Substitutions in a minibinder against a Nocardia nuclear transport factor 2 family protein

The starting design is an 84-residue minibinder that rests its β-sheet and adjoining loops against a nuclear transport factor 2 family protein from Nocardia. All structures and binding outcomes described here are computed predictions rather than measurements.

Target sequence: MAHSDRVEAYYELTQAKAQYCYNLDARDWGALAELMTEDVEFDVGDGDPRIPVLYGVENAIRMLRVSLAGSRSVHQVHTPLIDLDGDEARVVWTMHDRVIWEDGRSRTGYGHYRERWVRAEREWKLASLRLTRLITDLDRAPVTIYDMGDWTTRSTADI

Starting design: MSEIEIDVSIDDPPAFEGDYVGAVYVHVNVDGQLVFVLFGLKKNGELKLKGPFQSSNKKLPLTEEELIEIAEEAAEEYIEEENK

Modelled complex:
Amino acid sequence: MAHSDRVEAYYELTQAKAQYCYNLDARDWGALAELMTEDVEFDVGDGDPRIPVLYGVENAIRMLRVSLAGSRSVHQVHTPLIDLDGDEARVVWTMHDRVIWEDGRSRTGYGHYRERWVRAEREWKLASLRLTRLITDLDRAPVTIYDMGDWTTRSTADI
Amino acid sequence: MSEIEIDVSIDDPPAFEGDYVGAVYVHVNVDGQLVFVLFGLKKNGELKLKGPFQSSNKKLPLTEEELIEIAEEAAEEYIEEENK
């Protein structure tokens, strides 16, 4: 595989995952769904037997909506490990998230997203995601939450 | 004939929006196809559907509405038994 193909895929995949995190934290469920295949496999149970692997974008989005309802969050990913095979990529992101619910509960998590992405017509879409947590802090307090204005309407187009 | 197996469990509420005192997990296995239906349990005993979540790409022999009805009945029965 040529160097230019790998560099291009690296750029495209990092942009796609950055957009995923941005849309998720903005609660833009429509835009988030557009980054997934219709038949996405979605495993966010982290070994909890009550939450199996989910199938389909509608189910993935519904789980995220339910899990994050009444919260503010920040999801971050860092430099990935990428195994590129043509129009398919297996990607491991180190991830960090912080979620704070209106009732004062919170979760801070550190772990990995283990994903498969597929490309069609120069567009990468998430085909599977498995969340594994290495460290979870629950109910850390106190916190300061700043009013950052309406950031949810911003993108790189604002710059 | 479809083979239907149901398992119900209740746990402390996750951080749901609204005023919930529990989460009710209903796992429905229809001919080997797993569907998970989640309800929030309110203080007054009401169940609020959070959604069915399918964990198979195969079409179920039940409509979503039929599945939700089966799951809600199972959840209500389980809660009634726990209150004895």

The binder's fourth strand pairs with the target through a backbone hydrogen bond from Gln54 to target Tyr55. Binder Leu34, Phe36 and Phe53 together cover a nonpolar patch comprising target Pro52, Leu54 and Met63. Binder Asp11, Tyr25 and His27 gather around target Arg50, and binder Glu64 forms a salt bridge with target Arg62. A binder loop, Pro13 to Glu17, reaches target Val66, Ala69, Trp101 and Arg105. Each variant is made from, and compared with, the best design so far, called the baseline.

(1) Of the starting design and the H27F variant, the better predicted binder is the starting design, by far. In the second strand, binder His27 lies against target Arg50 and hydrogen-bonds to its backbone, whereas the variant cannot be placed reliably on the target. Phenylalanine keeps a ring but has no polar group, which suggests that the hydrogen bond matters.

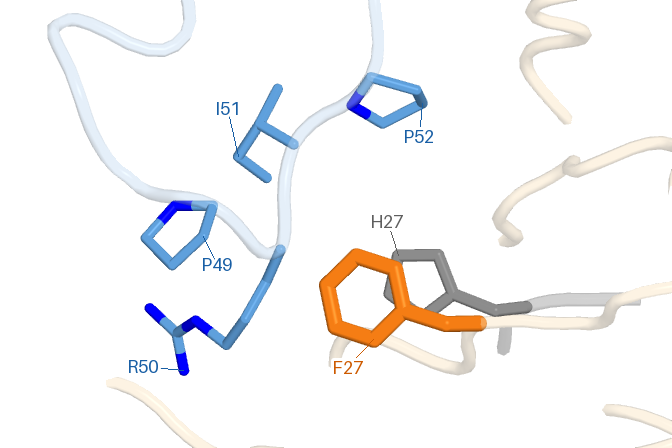
H27F near target Pro49, Arg50, Ile51 and Pro52, with the old side chain gray, the new one orange and the target residues blue. In every panel, a dashed line is a polar contact in that particular model; only those that persist from model to model count as bonds in the text.

(2) Against the target, the H27Y form is predicted to perform on a par with the baseline. Like histidine, tyrosine rests on target Arg50 and hydrogen-bonds to its backbone, so either polar ring appears to serve. Binder Ser55 gains a hydrogen bond to the backbone of target Val53, while binder Asp11 loses its packing against Arg50. His27 is retained.

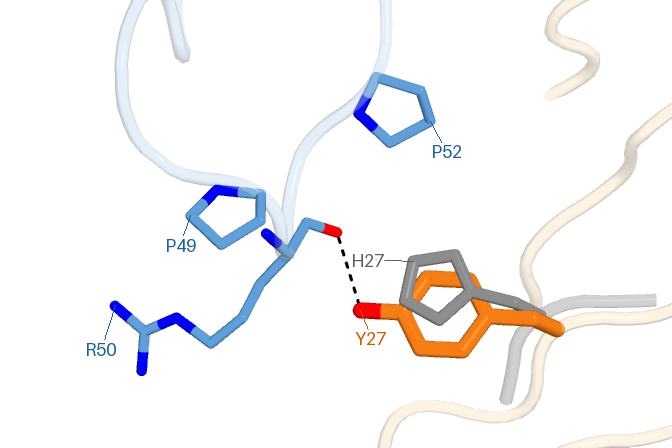
H27Y with target Pro49, Arg50 and Pro52.

(3) If we introduce Q54K, we see tighter predicted binding. The backbone at this fourth-strand position keeps its hydrogen bonds to target Tyr55 and Asn59. Nearby, binder Ser55 gains a hydrogen bond to the backbone of target Val53, and binder Pro52 ceases to pack against target Arg62. The lysine adds no contact of its own, so its benefit may be indirect. Q54K enters the baseline.

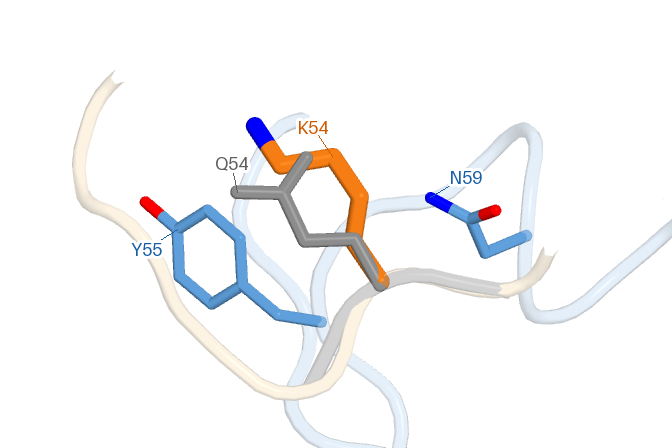
Q54K with target Tyr55 and Asn59.

(4) Between the baseline and the F16Y/N57D variant, neither is the better predicted binder. Both substitutions lie in loops. Binder Phe16 packs against target Val66, whereas Tyr16 only grazes target Arg105; binder Asp57 rests on target Tyr55 as the asparagine does. Their separate effects are unknown, and neither is kept.

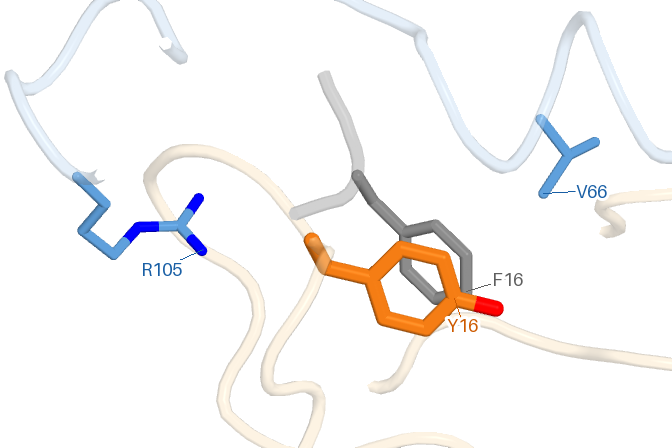
F16Y with target Val66 and Arg105.

(5) The F53I form is computed to perform far worse against the target than the baseline. From the fourth strand, binder Phe53 contacts target Leu54, Arg62 and Met63; with isoleucine, no dependable bound arrangement emerges. A smaller, β-branched side chain probably cannot span the surface covered by the flat ring.

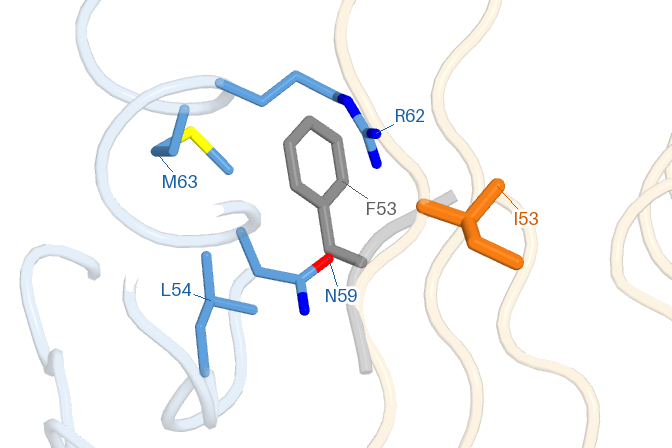
F53I, superimposed on the earlier design's pose, with target Leu54, Asn59, Arg62 and Met63.

(6) With A15P introduced, predicted binding holds steady. In its loop, binder Ala15 packs against target Trp101 and hydrogen-bonds to it through the backbone, while proline merely brushes target Arg105. New packing between binder Glu17 and target Glu102 may offset the loss. The baseline keeps Ala15.

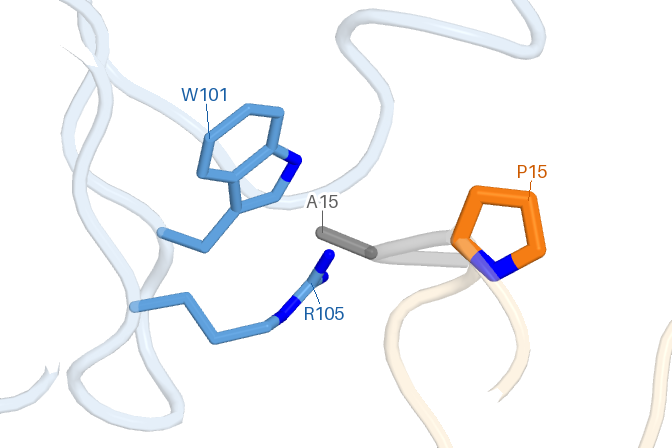
A15P with target Trp101 and Arg105.

(7) Of the baseline and the K54N variant, the baseline is expected to bind better. The backbone hydrogen bonds from position 54 to target Tyr55 and Asn59 persist, but the one from binder Ala15 to target Trp101 disappears. Asparagine is shorter than lysine and generally less suited to strands, so it may subtly alter how the binder sits.

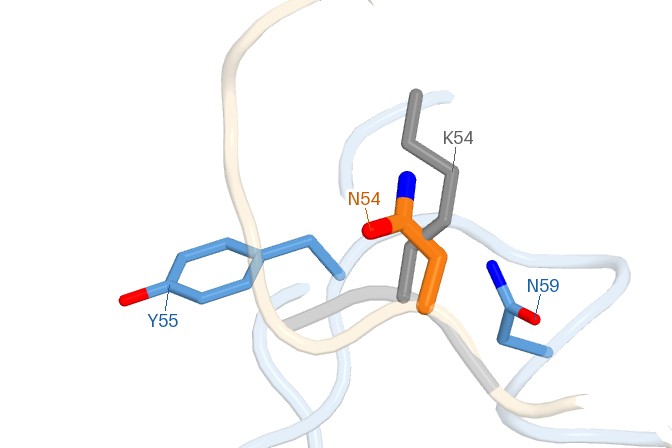
K54N with target Tyr55 and Asn59.

(8) Against the target, the F53L form is predicted to fare far worse than the baseline. Where binder Phe53 sits against target Leu54, Arg62 and Met63, leucine leaves the binder's placement uncertain. Because leucine is not β-branched, the likelier problem it shares with isoleucine is loss of the broad aromatic ring. Hydrophobicity alone seems insufficient.

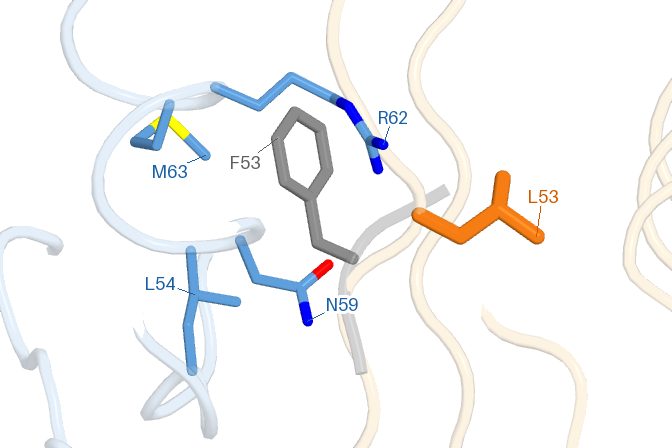
F53L, superimposed on the earlier design's pose, with target Leu54, Asn59, Arg62 and Met63.

(9) If we introduce P52K, modelled binding becomes much looser. Binder Pro52, in the fourth strand, makes a backbone hydrogen bond to target Arg62, and the variant has no well-defined position on the target. Lysine could offer the same backbone oxygen, so a plausible cause is its flexible, positively charged side chain near the arginine.

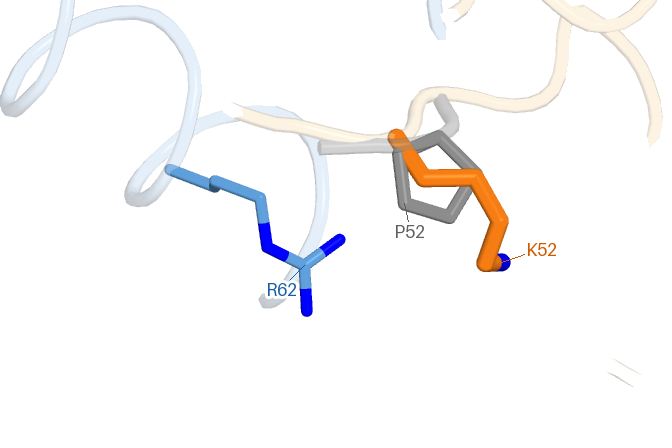
P52K with target Arg62.

(10) Between the baseline and the F36Y variant, the better predicted binder is the baseline. Either ring at this third-strand position contacts target Ile51, Pro52 and Met63, so the contacts do not explain the decline. One possibility is the cost of burying a hydroxyl against a nonpolar surface without a hydrogen-bonding partner.

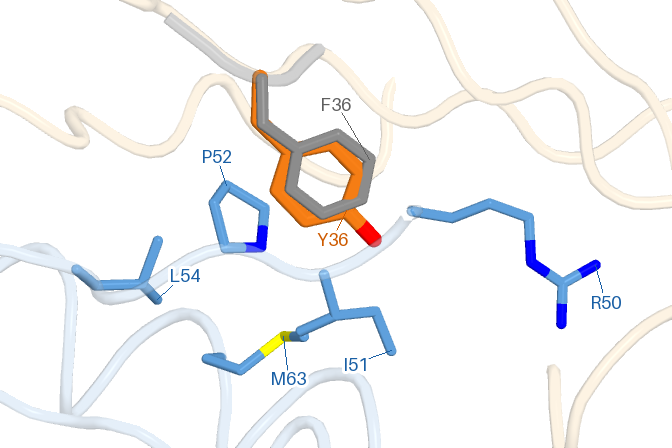
F36Y with target Arg50, Ile51, Pro52, Leu54 and Met63.

(11) The Y25E form performs far worse than the baseline in the predictions. Binder Tyr25, in the second strand, lies against target Arg50; the glutamate variant yields no trustworthy complex. Although an acid could in principle pair with arginine, this position appears to need a broad surface on which the arginine can rest.

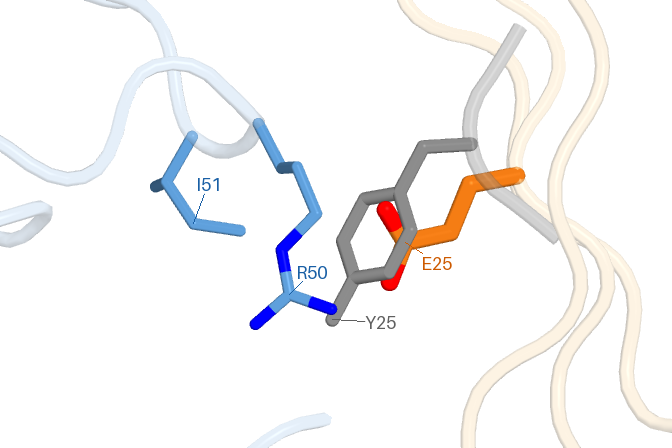
Y25E with target Arg50 and Ile51.

(12) Introducing S56T gives tighter predicted binding. Serine and threonine at this loop position both make only glancing contact with target Tyr55, leaving the gain unexplained by contacts. The branched threonine may steady the loop that follows the fourth strand. S56T joins Q54K in the baseline.

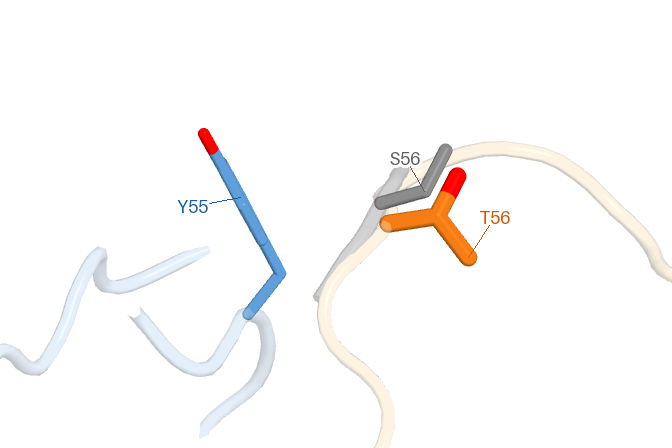
S56T with target Tyr55.

(13) Of the baseline and the T56N variant, the baseline is by far the better computed binder. Position 56 still only skims target Tyr55, but binder Ser55 loses its hydrogen bond to target Val53, binder Ala15 its hydrogen bond to target Trp101, and binder Glu17 its packing against target Gly70. These scattered losses suggest that the shape of this loop influences the seating of the whole binder.

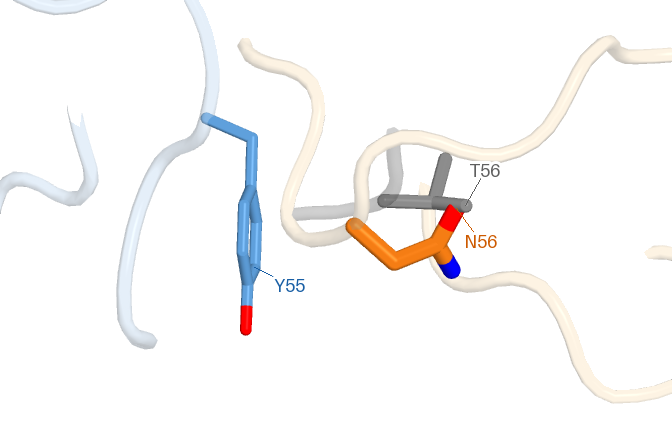
T56N with target Tyr55.

(14) Against the target, the K54T form is expected to perform far worse than the baseline. The backbone hydrogen bonds to target Tyr55 and Asn59 remain, and the contacts offer no explanation. Taken with K54N, the result suggests that binder position 54 prefers longer side chains, such as glutamine and especially lysine.

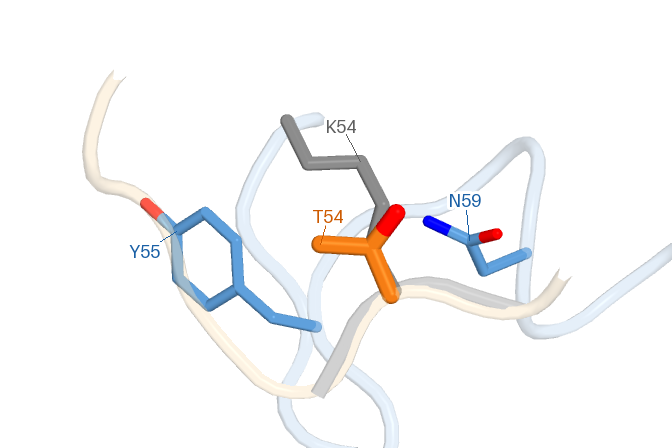
K54T with target Tyr55 and Asn59.

(15) If we introduce L67I, modelled binding tightens. The position lies in the binder's first helix, and neither residue makes persistent contact with the target. Any benefit is presumably indirect, perhaps through altered packing within the binder. L67I is carried forward with Q54K and S56T.

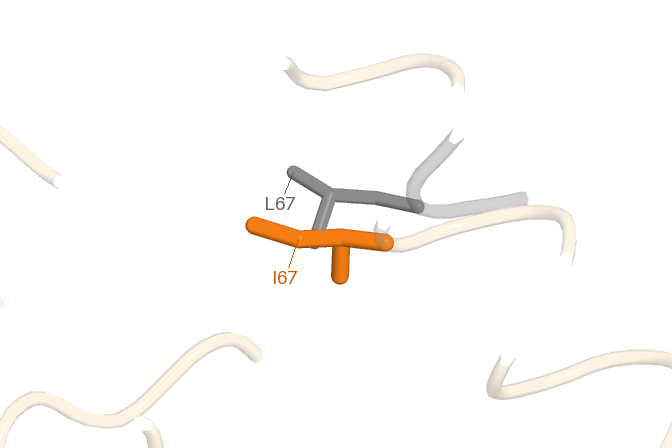
L67I, with no target residue near enough to be drawn.

(16) Between the baseline and the L38K variant, the predictions strongly favor the baseline. Binder Leu38, in the third strand, lightly touches target Val66, while lysine makes no lasting contact. Binder Ala15 and Glu17 also lose, respectively, the hydrogen bond to target Trp101 and the packing against target Gly70. A charge here may disturb nonpolar packing that supports their loop.

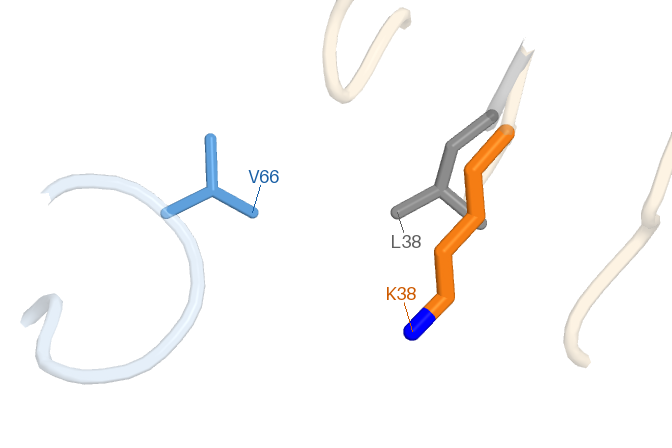
L38K with target Val66.

(17) Against the target, the P52I/N57R form is predicted to perform better than the baseline. Binder Arg57 keeps the loop's packing against target Tyr55 and adds a salt bridge to target Glu41. Binder Ile52 preserves the backbone hydrogen bond to target Arg62, so proline is not essential for it. Elsewhere, binder Tyr25 gains packing against target Ile51, and binder Lys50 loses it against target Val66. The salt bridge is a plausible contributor, but neither substitution is tested alone, so the gain belongs to the pair. Both are kept.

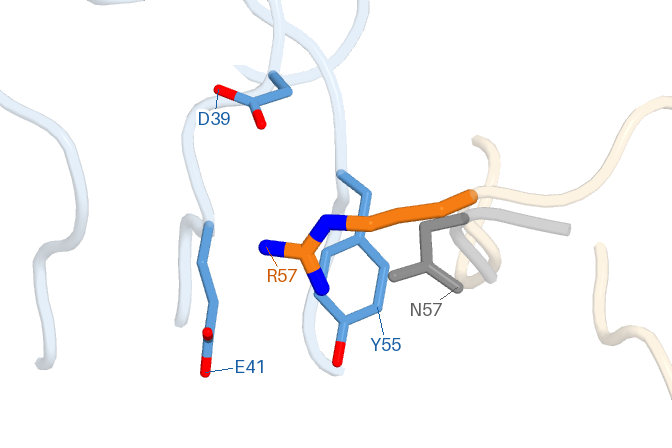
N57R with target Asp39, Glu41 and Tyr55.

The best design overall is P52I/Q54K/S56T/N57R/L67I. It is predicted to bind far better than the starting design, and its interface is modelled with confidence.

Final design: MSEIEIDVSIDDPPAFEGDYVGAVYVHVNVDGQLVFVLFGLKKNGELKLKGIFKSTRKKLPLTEEEIIEIAEEAAEEYIEEENK

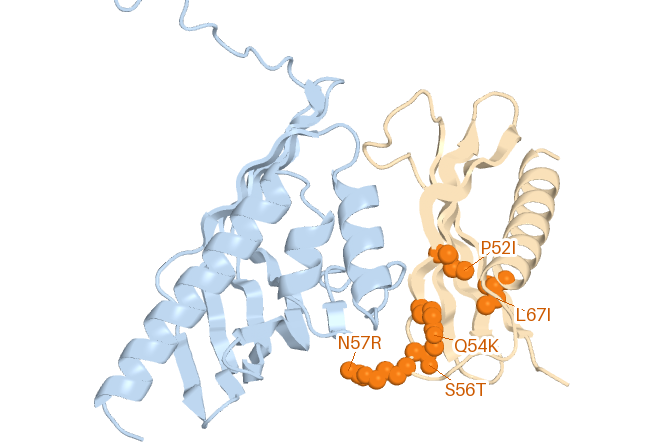
The whole final complex, with the target pale blue, the binder pale orange and the side chains that differ from the start as orange spheres.

For this target, the predictions favor a sheet bearing aromatic side chains. Phenylalanines at binder positions 36 and 53 cover target Ile51, Pro52, Leu54 and Met63. Target Arg50 is best met by tyrosine at binder position 25 and a hydrogen-bonding ring, histidine or tyrosine, at 27. Binder Asp11 and Glu64 supply salt bridges to target Arg50 and Arg62, although their importance is untested.

Around the backbone pairing with target Tyr55, the predictions favor lysine at binder position 54, threonine at 56, and isoleucine at 52 combined with an arginine at 57 that reaches target Glu41. Side chains with little or no target contact also matter, with leucine preferred to lysine at binder position 38 and isoleucine to leucine at 67, whereas loop positions 15 and 16 tolerate the substitutions tried. The changes to avoid in the binder, on these predictions, are aliphatic residues at 53, an added hydroxyl at 36, a nonpolar ring at 27, glutamate at 25, lysine at 38 or 52, short polar side chains at 54, and asparagine at 56.